Biochemist: The target is a carrier domain-containing protein from Bacillaceae, with this sequence: MDYRNIEDIVKGMWLEAFKKNEISTQEDFFDLGGHSLMAAQLVTKMRETFKVNISLLTFFDNSSIESLAERIYQLRAEIENVDSNEIKK

The starting nanobody is: DVQLVESGGGLVHPGGSLRLSCAASGRTSRIKAYGWFRQAPGKDREFVAAIIWSGGSTYYADSVQGRFTISRDNDKNSVYLQMNSLKPEDTAVYYCAAKKGSLYVRDEDRYYYWGRGTQVTVSS

Predicted complex (target, then binder):
Amino acid sequence: MDYRNIEDIVKGMWLEAFKKNEISTQEDFFDLGGHSLMAAQLVTKMRETFKVNISLLTFFDNSSIESLAERIYQLRAEIENVDSNEIKK
Amino acid sequence: DVQLVESGGGLVHPGGSLRLSCAASGRTSRIKAYGWFRQAPGKDREFVAAIIWSGGSTYYADSVQGRFTISRDNDKNSVYLQMNSLKPEDTAVYYCAAKKGSLYVRDEDRYYYWGRGTQVTVSS
Repeated sequence: MDYRNIEDIVKGMWLEAFKKNEISTQEDFFDLGGHSLMAAQLVTKMRETFKVNISLLTFFDNSSIESLAERIYQLRAEIENVDSNEIKK
Repeated sequence: DVQLVESGGGLVHPGGSLRLSCAASGRTSRIKAYGWFRQAPGKDREFVAAIIWSGGSTYYADSVQGRFTISRDNDKNSVYLQMNSLKPEDTAVYYCAAKKGSLYVRDEDRYYYWGRGTQVTVSS
């Protein structure tokens, strides 16, 4: 699964959770009105969807769509033994 | 919630140097990258340089590679652009920008916070 697919899926989850038509990939989850319960629910959904063991702490440290998607991509690359540094900067 | 303030712009002769500063304040703890962009009169804004806050990796537009250096000061929450060997083509308003991710640092649409800009004019 390439990075853009992961980013798009994460954005979709946030759009649904916040009931919005668009969210910037840079906007902070908590500035949008997110809270710890909502974050925990999203973490559970992401674990199931991406088959990675992301933590709530990881979510707090990476609380934008881009930063969270980047972390998910890195975790999947470790499982798949793929170089995560291939993402274009 | 994040404010960026540029300084250090001015008028300089070709071949000269300027150092731009960008002071970041507010809720900066989740900023993962800073960039400099510039816009010349009648042209689209373009990428100049970026720095990833963690680790300090740097990226440059081809047109400034070897002449400009982006750097940071963690203690002052500040980013700098050292501009050497300036050319008339470098004349532009220079903007500091920040983003909450470390990918696509060249893409202005990925930067959420922007300063007001500082004018750099290179003329004889």

Structural biologist: All structures and outcomes here are computed rather than measured, and real binding may differ.

Biochemist: Take R110S, numbering straight along the chain. In CDR3, Arg110 salt-bridges target Glu7 and Glu66, sits near target Arg4, and hydrogen-bonds through its backbone to target Gln26. Is predicted binding improved?

Structural biologist: No, it declines, so the starting design remains the incumbent. The variant has no reliable docking position, probably because serine cannot reach or charge-pair with those glutamates.

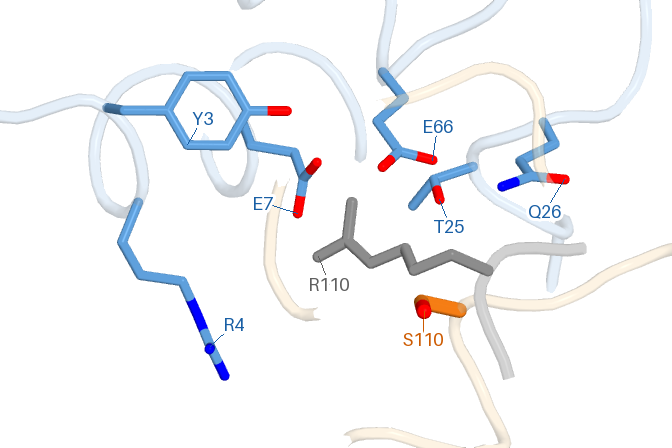
R110S near target Arg4, Glu7 and Glu66, with the old side chain gray, the new one orange and target residues blue. Only one of the repeated predictions is pictured each time, with dashes for its possible hydrogen bonds; the description keeps to bonds found in a majority of the models.

Biochemist: Y59T/R110N replaces that arginine and CDR2's Tyr59, which has no steady contact. Does it reduce predicted affinity?

Structural biologist: Yes, and the pose is uncertain. Losing the salt bridges again seems the likelier cause, though Y59T may contribute.

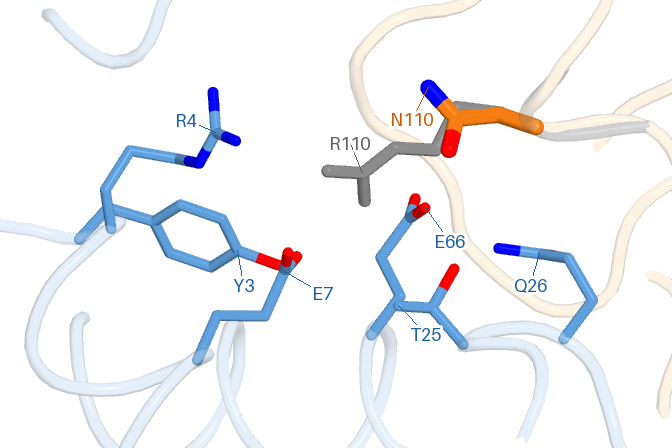
R110N, overlaid on the earlier pose, near target Glu7 and Glu66.

Biochemist: Y104V changes a CDR3 tyrosine resting against target Tyr3 and Arg4. Gain, loss or wash?

Structural biologist: A predicted loss, with no settled pose. Valine may be too short to cover that helical patch.

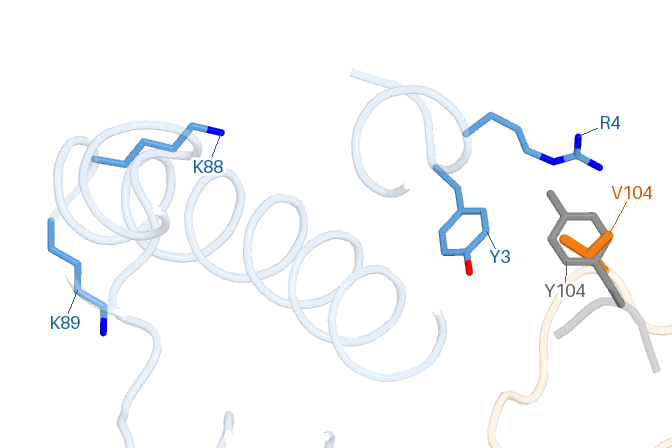
Y104V near target Tyr3 and Arg4.

Biochemist: R30K/Y104L also changes CDR1's Arg30, which salt-bridges target Asp28 and hydrogen-bonds to target Ser63 and the Phe60 backbone. Does modelled binding improve?

Structural biologist: No, it weakens, and placement is unreliable. Lysine keeps the charge but alters hydrogen-bond geometry, while leucine lacks a ring. Either could matter.

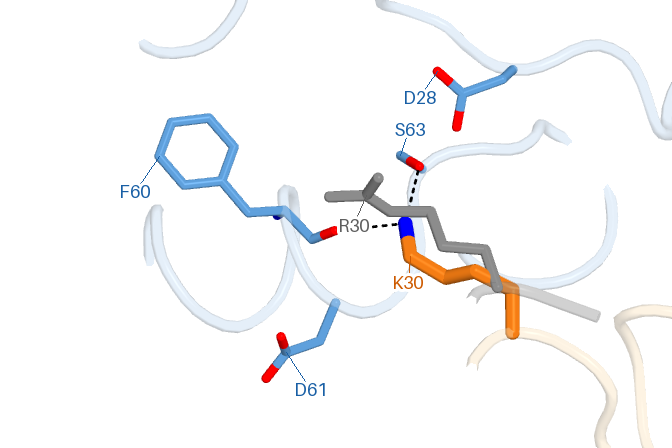
R30K near target Asp28, Phe60 and Ser63.

Biochemist: Y104W puts a larger ring where tyrosine meets target Tyr3 and Arg4. Does expected affinity drop?

Structural biologist: Yes, and no dependable pose emerges. Aromatic character is apparently not enough in this design, and the contacts don't say why.

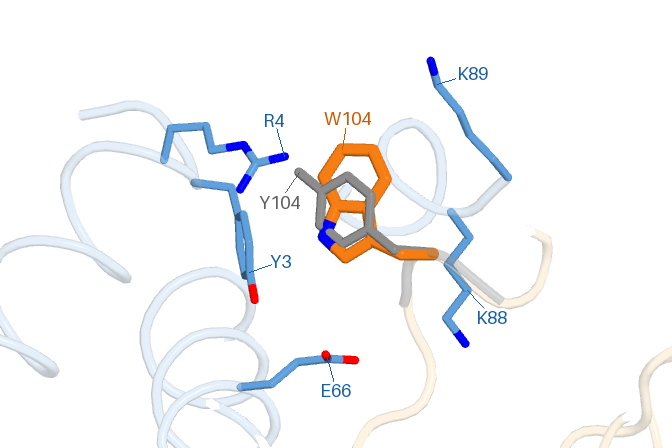
Y104W near target Tyr3, Arg4 and Lys88.

Biochemist: S102T/Y104L pairs the leucine with a change at CDR3's Ser102, which hydrogen-bonds to target Glu70 and, through its backbone, Glu66. Gain, loss or wash?

Structural biologist: A computed loss, without a clear binding mode. Threonine keeps the hydroxyl but adds a methyl, whose effect I can't separate from leucine's.

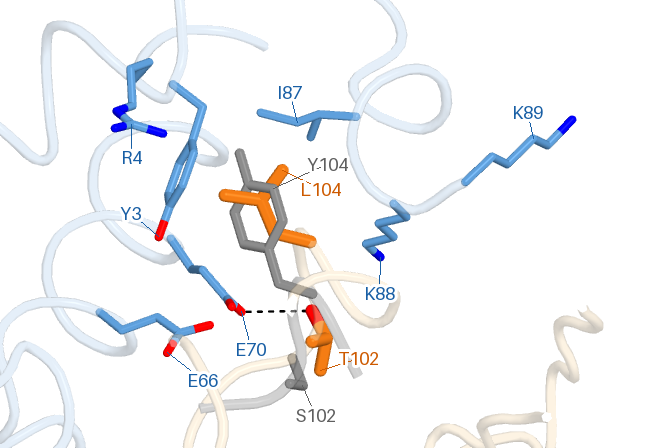
S102T/Y104L near target Tyr3, Glu66 and Glu70.

Biochemist: R30K/Y104I again changes the residues facing target Asp28 and Tyr3. Is predicted binding better?

Structural biologist: No, worse, with the docking unresolved. Isoleucine, like valine, may replace a flat ring poorly, but R30K confounds the comparison.

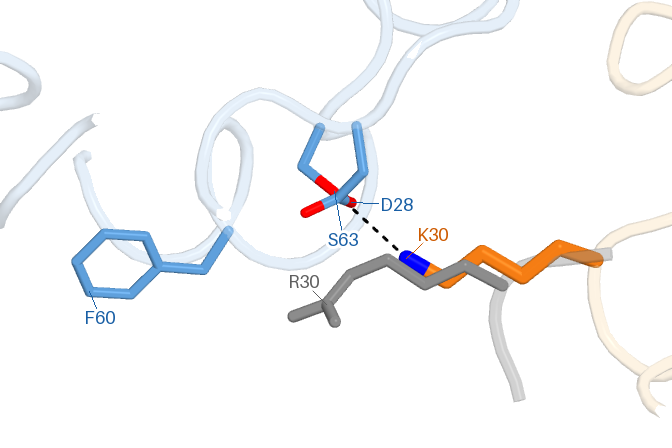
R30K near target Asp28, Phe60 and Ser63.

Biochemist: L103F/Y104H changes the tyrosine and neighboring Leu103, which nestles against target Tyr3, Glu70 and Ile87 and makes a backbone hydrogen bond to target Glu66. Does modelled affinity fall?

Structural biologist: Yes, and the pose is doubtful. Phenylalanine might crowd that site, or histidine might be too polar.

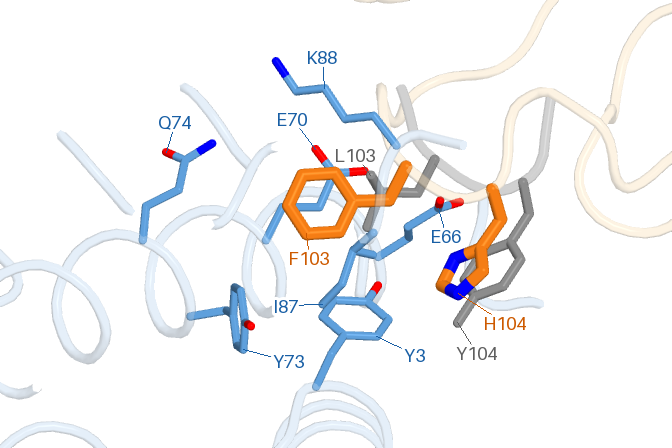
L103F/Y104H near target Tyr3, Glu70 and Ile87.

Biochemist: In R27N/Y112G, CDR1's Arg27 starts out salt-bridged to target Asp31, and CDR3's Tyr112 lies against target Gln26 and Glu27. Gain, loss or wash?

Structural biologist: A predicted gain, making this the incumbent. Asn27 has no steady contact and Gly112 only grazes target Gln26, so the contacts don't explain it. Removing bulk might let the loops settle, but neither mutation can be credited alone.

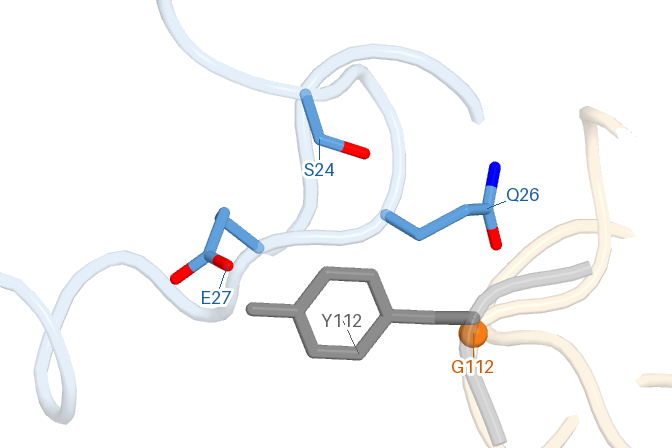
Y112G near target Gln26 and Glu27.

Biochemist: K32T/R106Y replaces CDR1's Lys32, hydrogen-bonded to target Asn62 and the Asp61 backbone, and CDR3's Arg106, which has no steady partner. Does computed binding improve on the new incumbent?

Structural biologist: No, it declines sharply, with no trustworthy pose. Threonine probably cannot span lysine's distance to the target, though the variant also sheds positive charge beside a largely acidic surface.

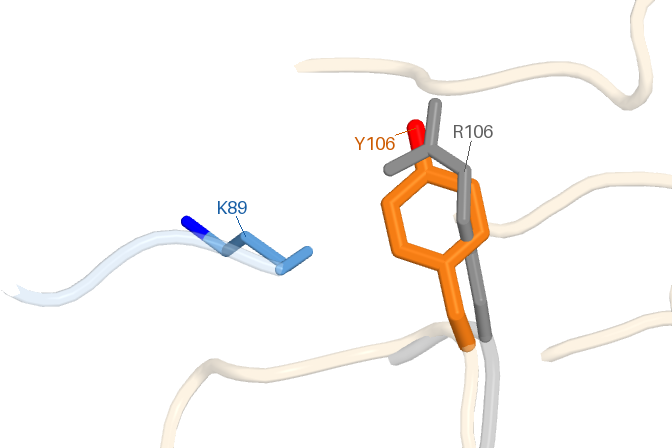
R106Y, overlaid on the earlier pose, near target Lys89.

Biochemist: S102T/G112Y changes the serine bonded to target Glu66 and Glu70, and restores tyrosine where glycine brushes target Gln26. Is predicted affinity reduced?

Structural biologist: Yes, and placement becomes uncertain. That fits a preference for glycine at 112, but threonine could equally be responsible.

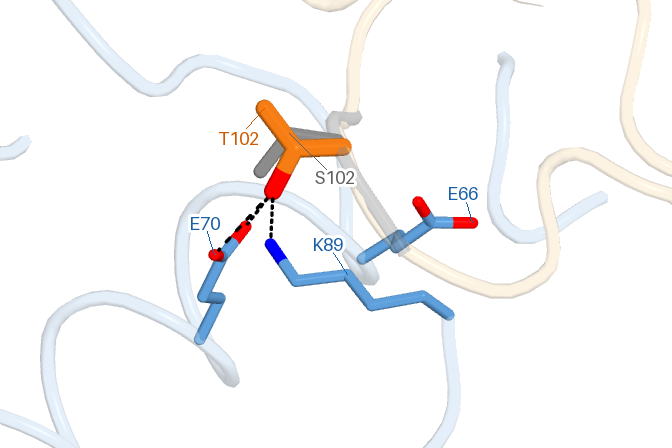
S102T near target Glu66 and Glu70.

Biochemist: Now R30N. In this incumbent, Arg30 hydrogen-bonds to target Ser63 and the Phe60 backbone, without its earlier salt bridge. Gain, loss or wash?

Structural biologist: A large predicted gain, and it becomes the incumbent. Asn30 keeps those hydrogen bonds and also fits against target Asp61. A compact amide probably satisfies the same partners with less flexibility to give up, so charge appears unnecessary here.

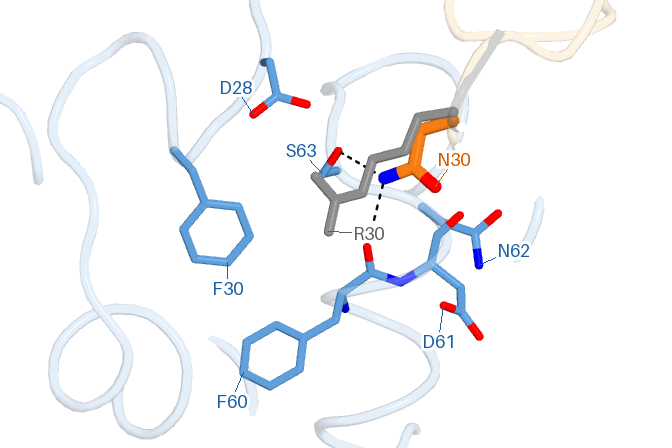
R30N near target Phe60, Asp61 and Ser63.

Biochemist: N27R/Y104F replaces Asn27, now skimming target Asp28 and Asp31, and Tyr104, now resting on target Tyr3. Is modelled binding stronger?

Structural biologist: No, weaker. Arg27 salt-bridges target Asp28 and Phe104 still meets target Tyr3, while binder Leu103 loses a contact with target Lys89. The cause is unclear, but an added salt bridge guarantees nothing.

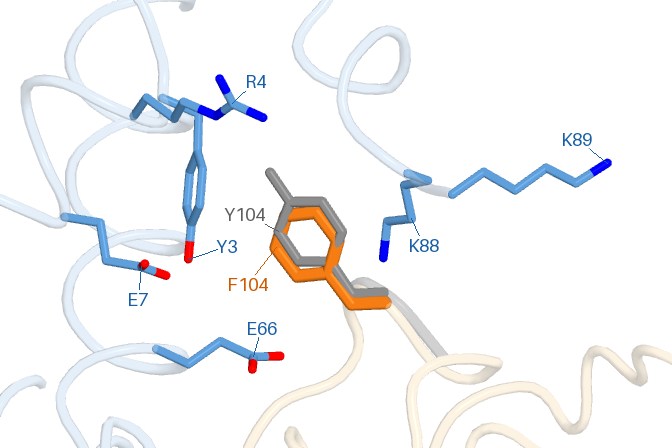
Y104F near target Tyr3 and Lys88.

Biochemist: S102F/Y104M changes the serine bonded to target Glu66 and Glu70 and the ring against target Tyr3. Does expected affinity decrease?

Structural biologist: Yes, greatly, and no convincing pose remains. Phenylalanine plausibly puts nonpolar bulk where a glutamate needs a hydrogen-bond donor, while methionine gives up the ring.

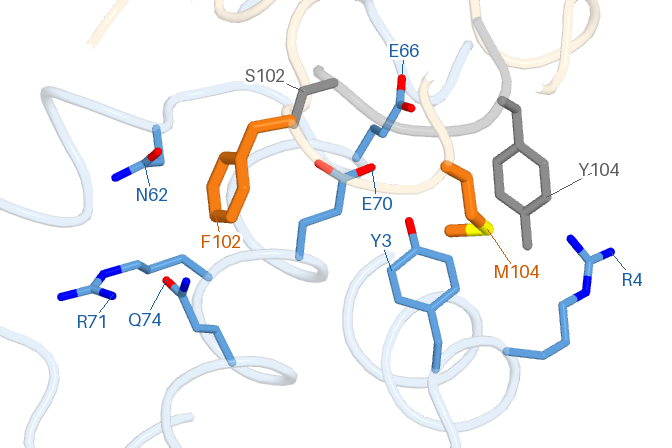
S102F/Y104M near target Tyr3, Glu66 and Glu70.

Biochemist: S102T/R106Q changes that same serine and the unpartnered Arg106. Gain, loss or wash?

Structural biologist: A modelled loss. Thr102 keeps serine's bonds and adds a backbone bond to target Glu70, Gln106 finds no steady partner, and binder Leu103 leaves target Lys89. The methyl might shift the loop, or Arg106's charge might help from a distance.

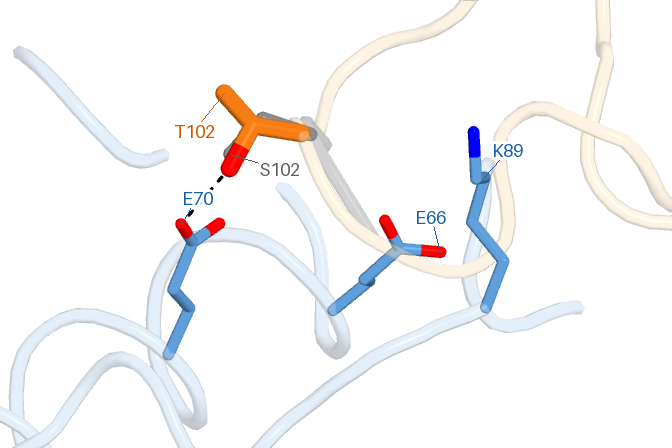
S102T near target Glu66 and Glu70.

Biochemist: Y104F/R106Y replaces the tyrosine on target Tyr3 and, again, the free arginine. Does predicted binding improve?

Structural biologist: No, it declines. Phe104 keeps its contact and bonds backbone to backbone with target Lys88. Tyr106 only brushes target Lys89, which binder Leu103 loses. The missing hydroxyl or charge could be responsible.

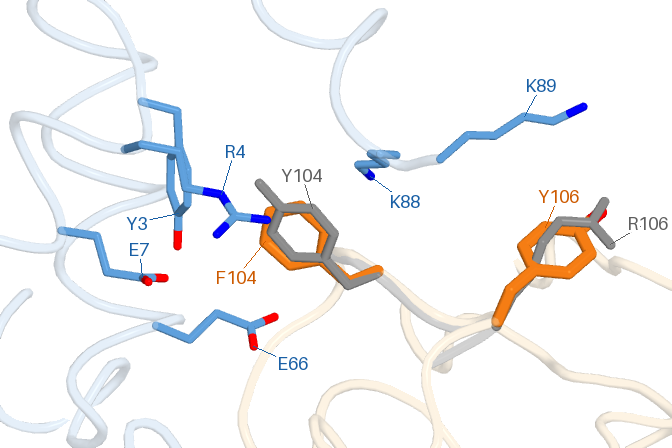
Y104F/R106Y near target Tyr3, Lys88 and Lys89.

Biochemist: K100R/Y104W changes that tyrosine and CDR3's Lys100, which salt-bridges target Asp28 and makes backbone hydrogen bonds to target Gln26 and Ser64. Does computed affinity drop?

Structural biologist: No, it rises, and this becomes the incumbent. Arg100 keeps the backbone bonds, salt-bridges target Asp31, bonds to the target's Gln26 backbone, and lies against target Gln26, Asp28 and Ser64. Trp104 touches target Tyr3 and Lys88, pairing backbones with the latter. Binder Asn27 now hydrogen-bonds to both aspartates.

Binder Leu103 loses target Lys89 here too, so that contact seems dispensable, and binder Asp1 nears the like charge of target Glu27. Arginine's broad guanidinium may suit this acidic patch. Tryptophan fared worse alone in the starting design, so it either depends on context or is carried by K100R.

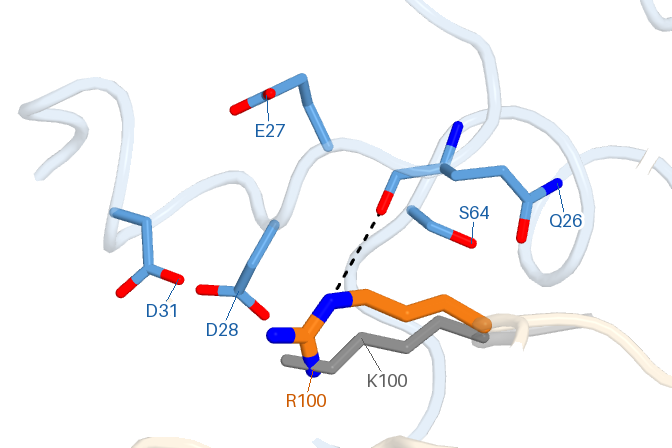
K100R near target Gln26, Asp28, Asp31 and Ser64.

Biochemist: G101S/W104S replaces CDR3's Gly101, which lightly touches target Gln26 and Glu66, and the tryptophan against target Tyr3 and Lys88. Gain, loss or wash?

Structural biologist: A large predicted loss, with the docking uncertain. Ser104 offers little packing surface, and a side chain at 101 might strain the loop.

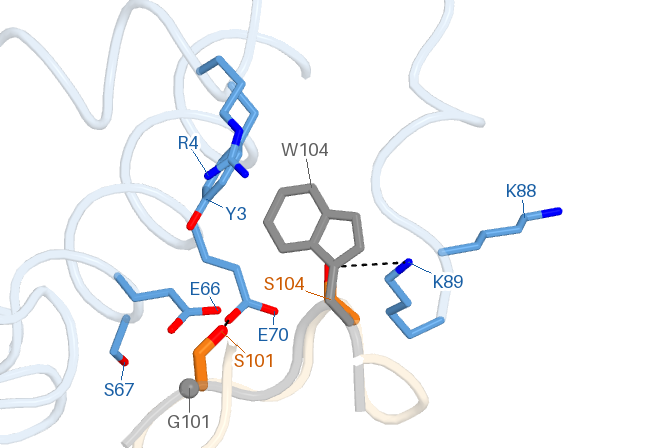
G101S/W104S near target Tyr3, Glu66 and Lys88.

Biochemist: Which design comes out best overall?

Structural biologist: The one carrying R27N/R30N/K100R/Y104W/Y112G, with a confident modelled interface and far better predicted binding than the start: DVQLVESGGGLVHPGGSLRLSCAASGNTSNIKAYGWFRQAPGKDREFVAAIIWSGGSTYYADSVQGRFTISRDNDKNSVYLQMNSLKPEDTAVYYCAAKRGSLWVRDEDRYGYWGRGTQVTVSS

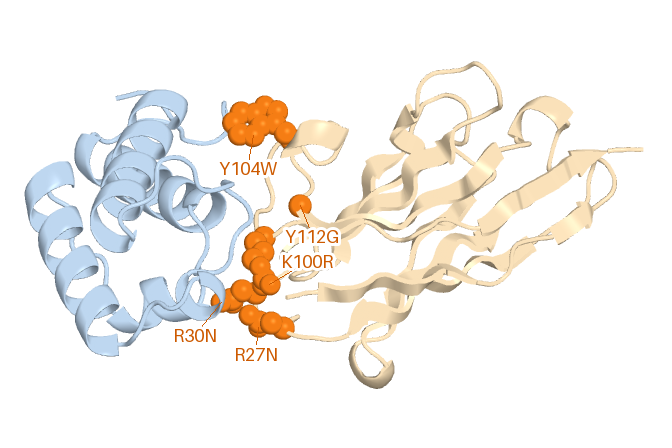
The final complex, with the target pale blue, the binder pale orange and side chains that differ from the start as orange spheres.

Biochemist: So what does this target want from a binder?

Structural biologist: The predictions favor a CDR3 that meets the acidic surface with long, positive side chains: Arg100 for target Asp31, Lys99 for target Glu66, and Arg110 for target Glu7 and Glu66. They favor a small hydroxyl at 102 for target Glu70, then Leu103 and a large aromatic at 104 against target Tyr3, with tryptophan succeeding only alongside Arg100.

In CDR1 they favor compact amides, most clearly Asn30 against the target's Phe60 to Ser63 stretch, and less certainly Asn27 by target Asp28 and Asp31. Lys32 seems worth keeping for its reach to the target's Asp61 backbone, and Gly112 is supported only in combination.

They disfavor short neutral residues at 110, non-aromatic ones at 104 and, tentatively, bulk at 102 or removing Arg106. Nor do they reward positive charge everywhere: at position 30, a close-fitting neutral residue does much better.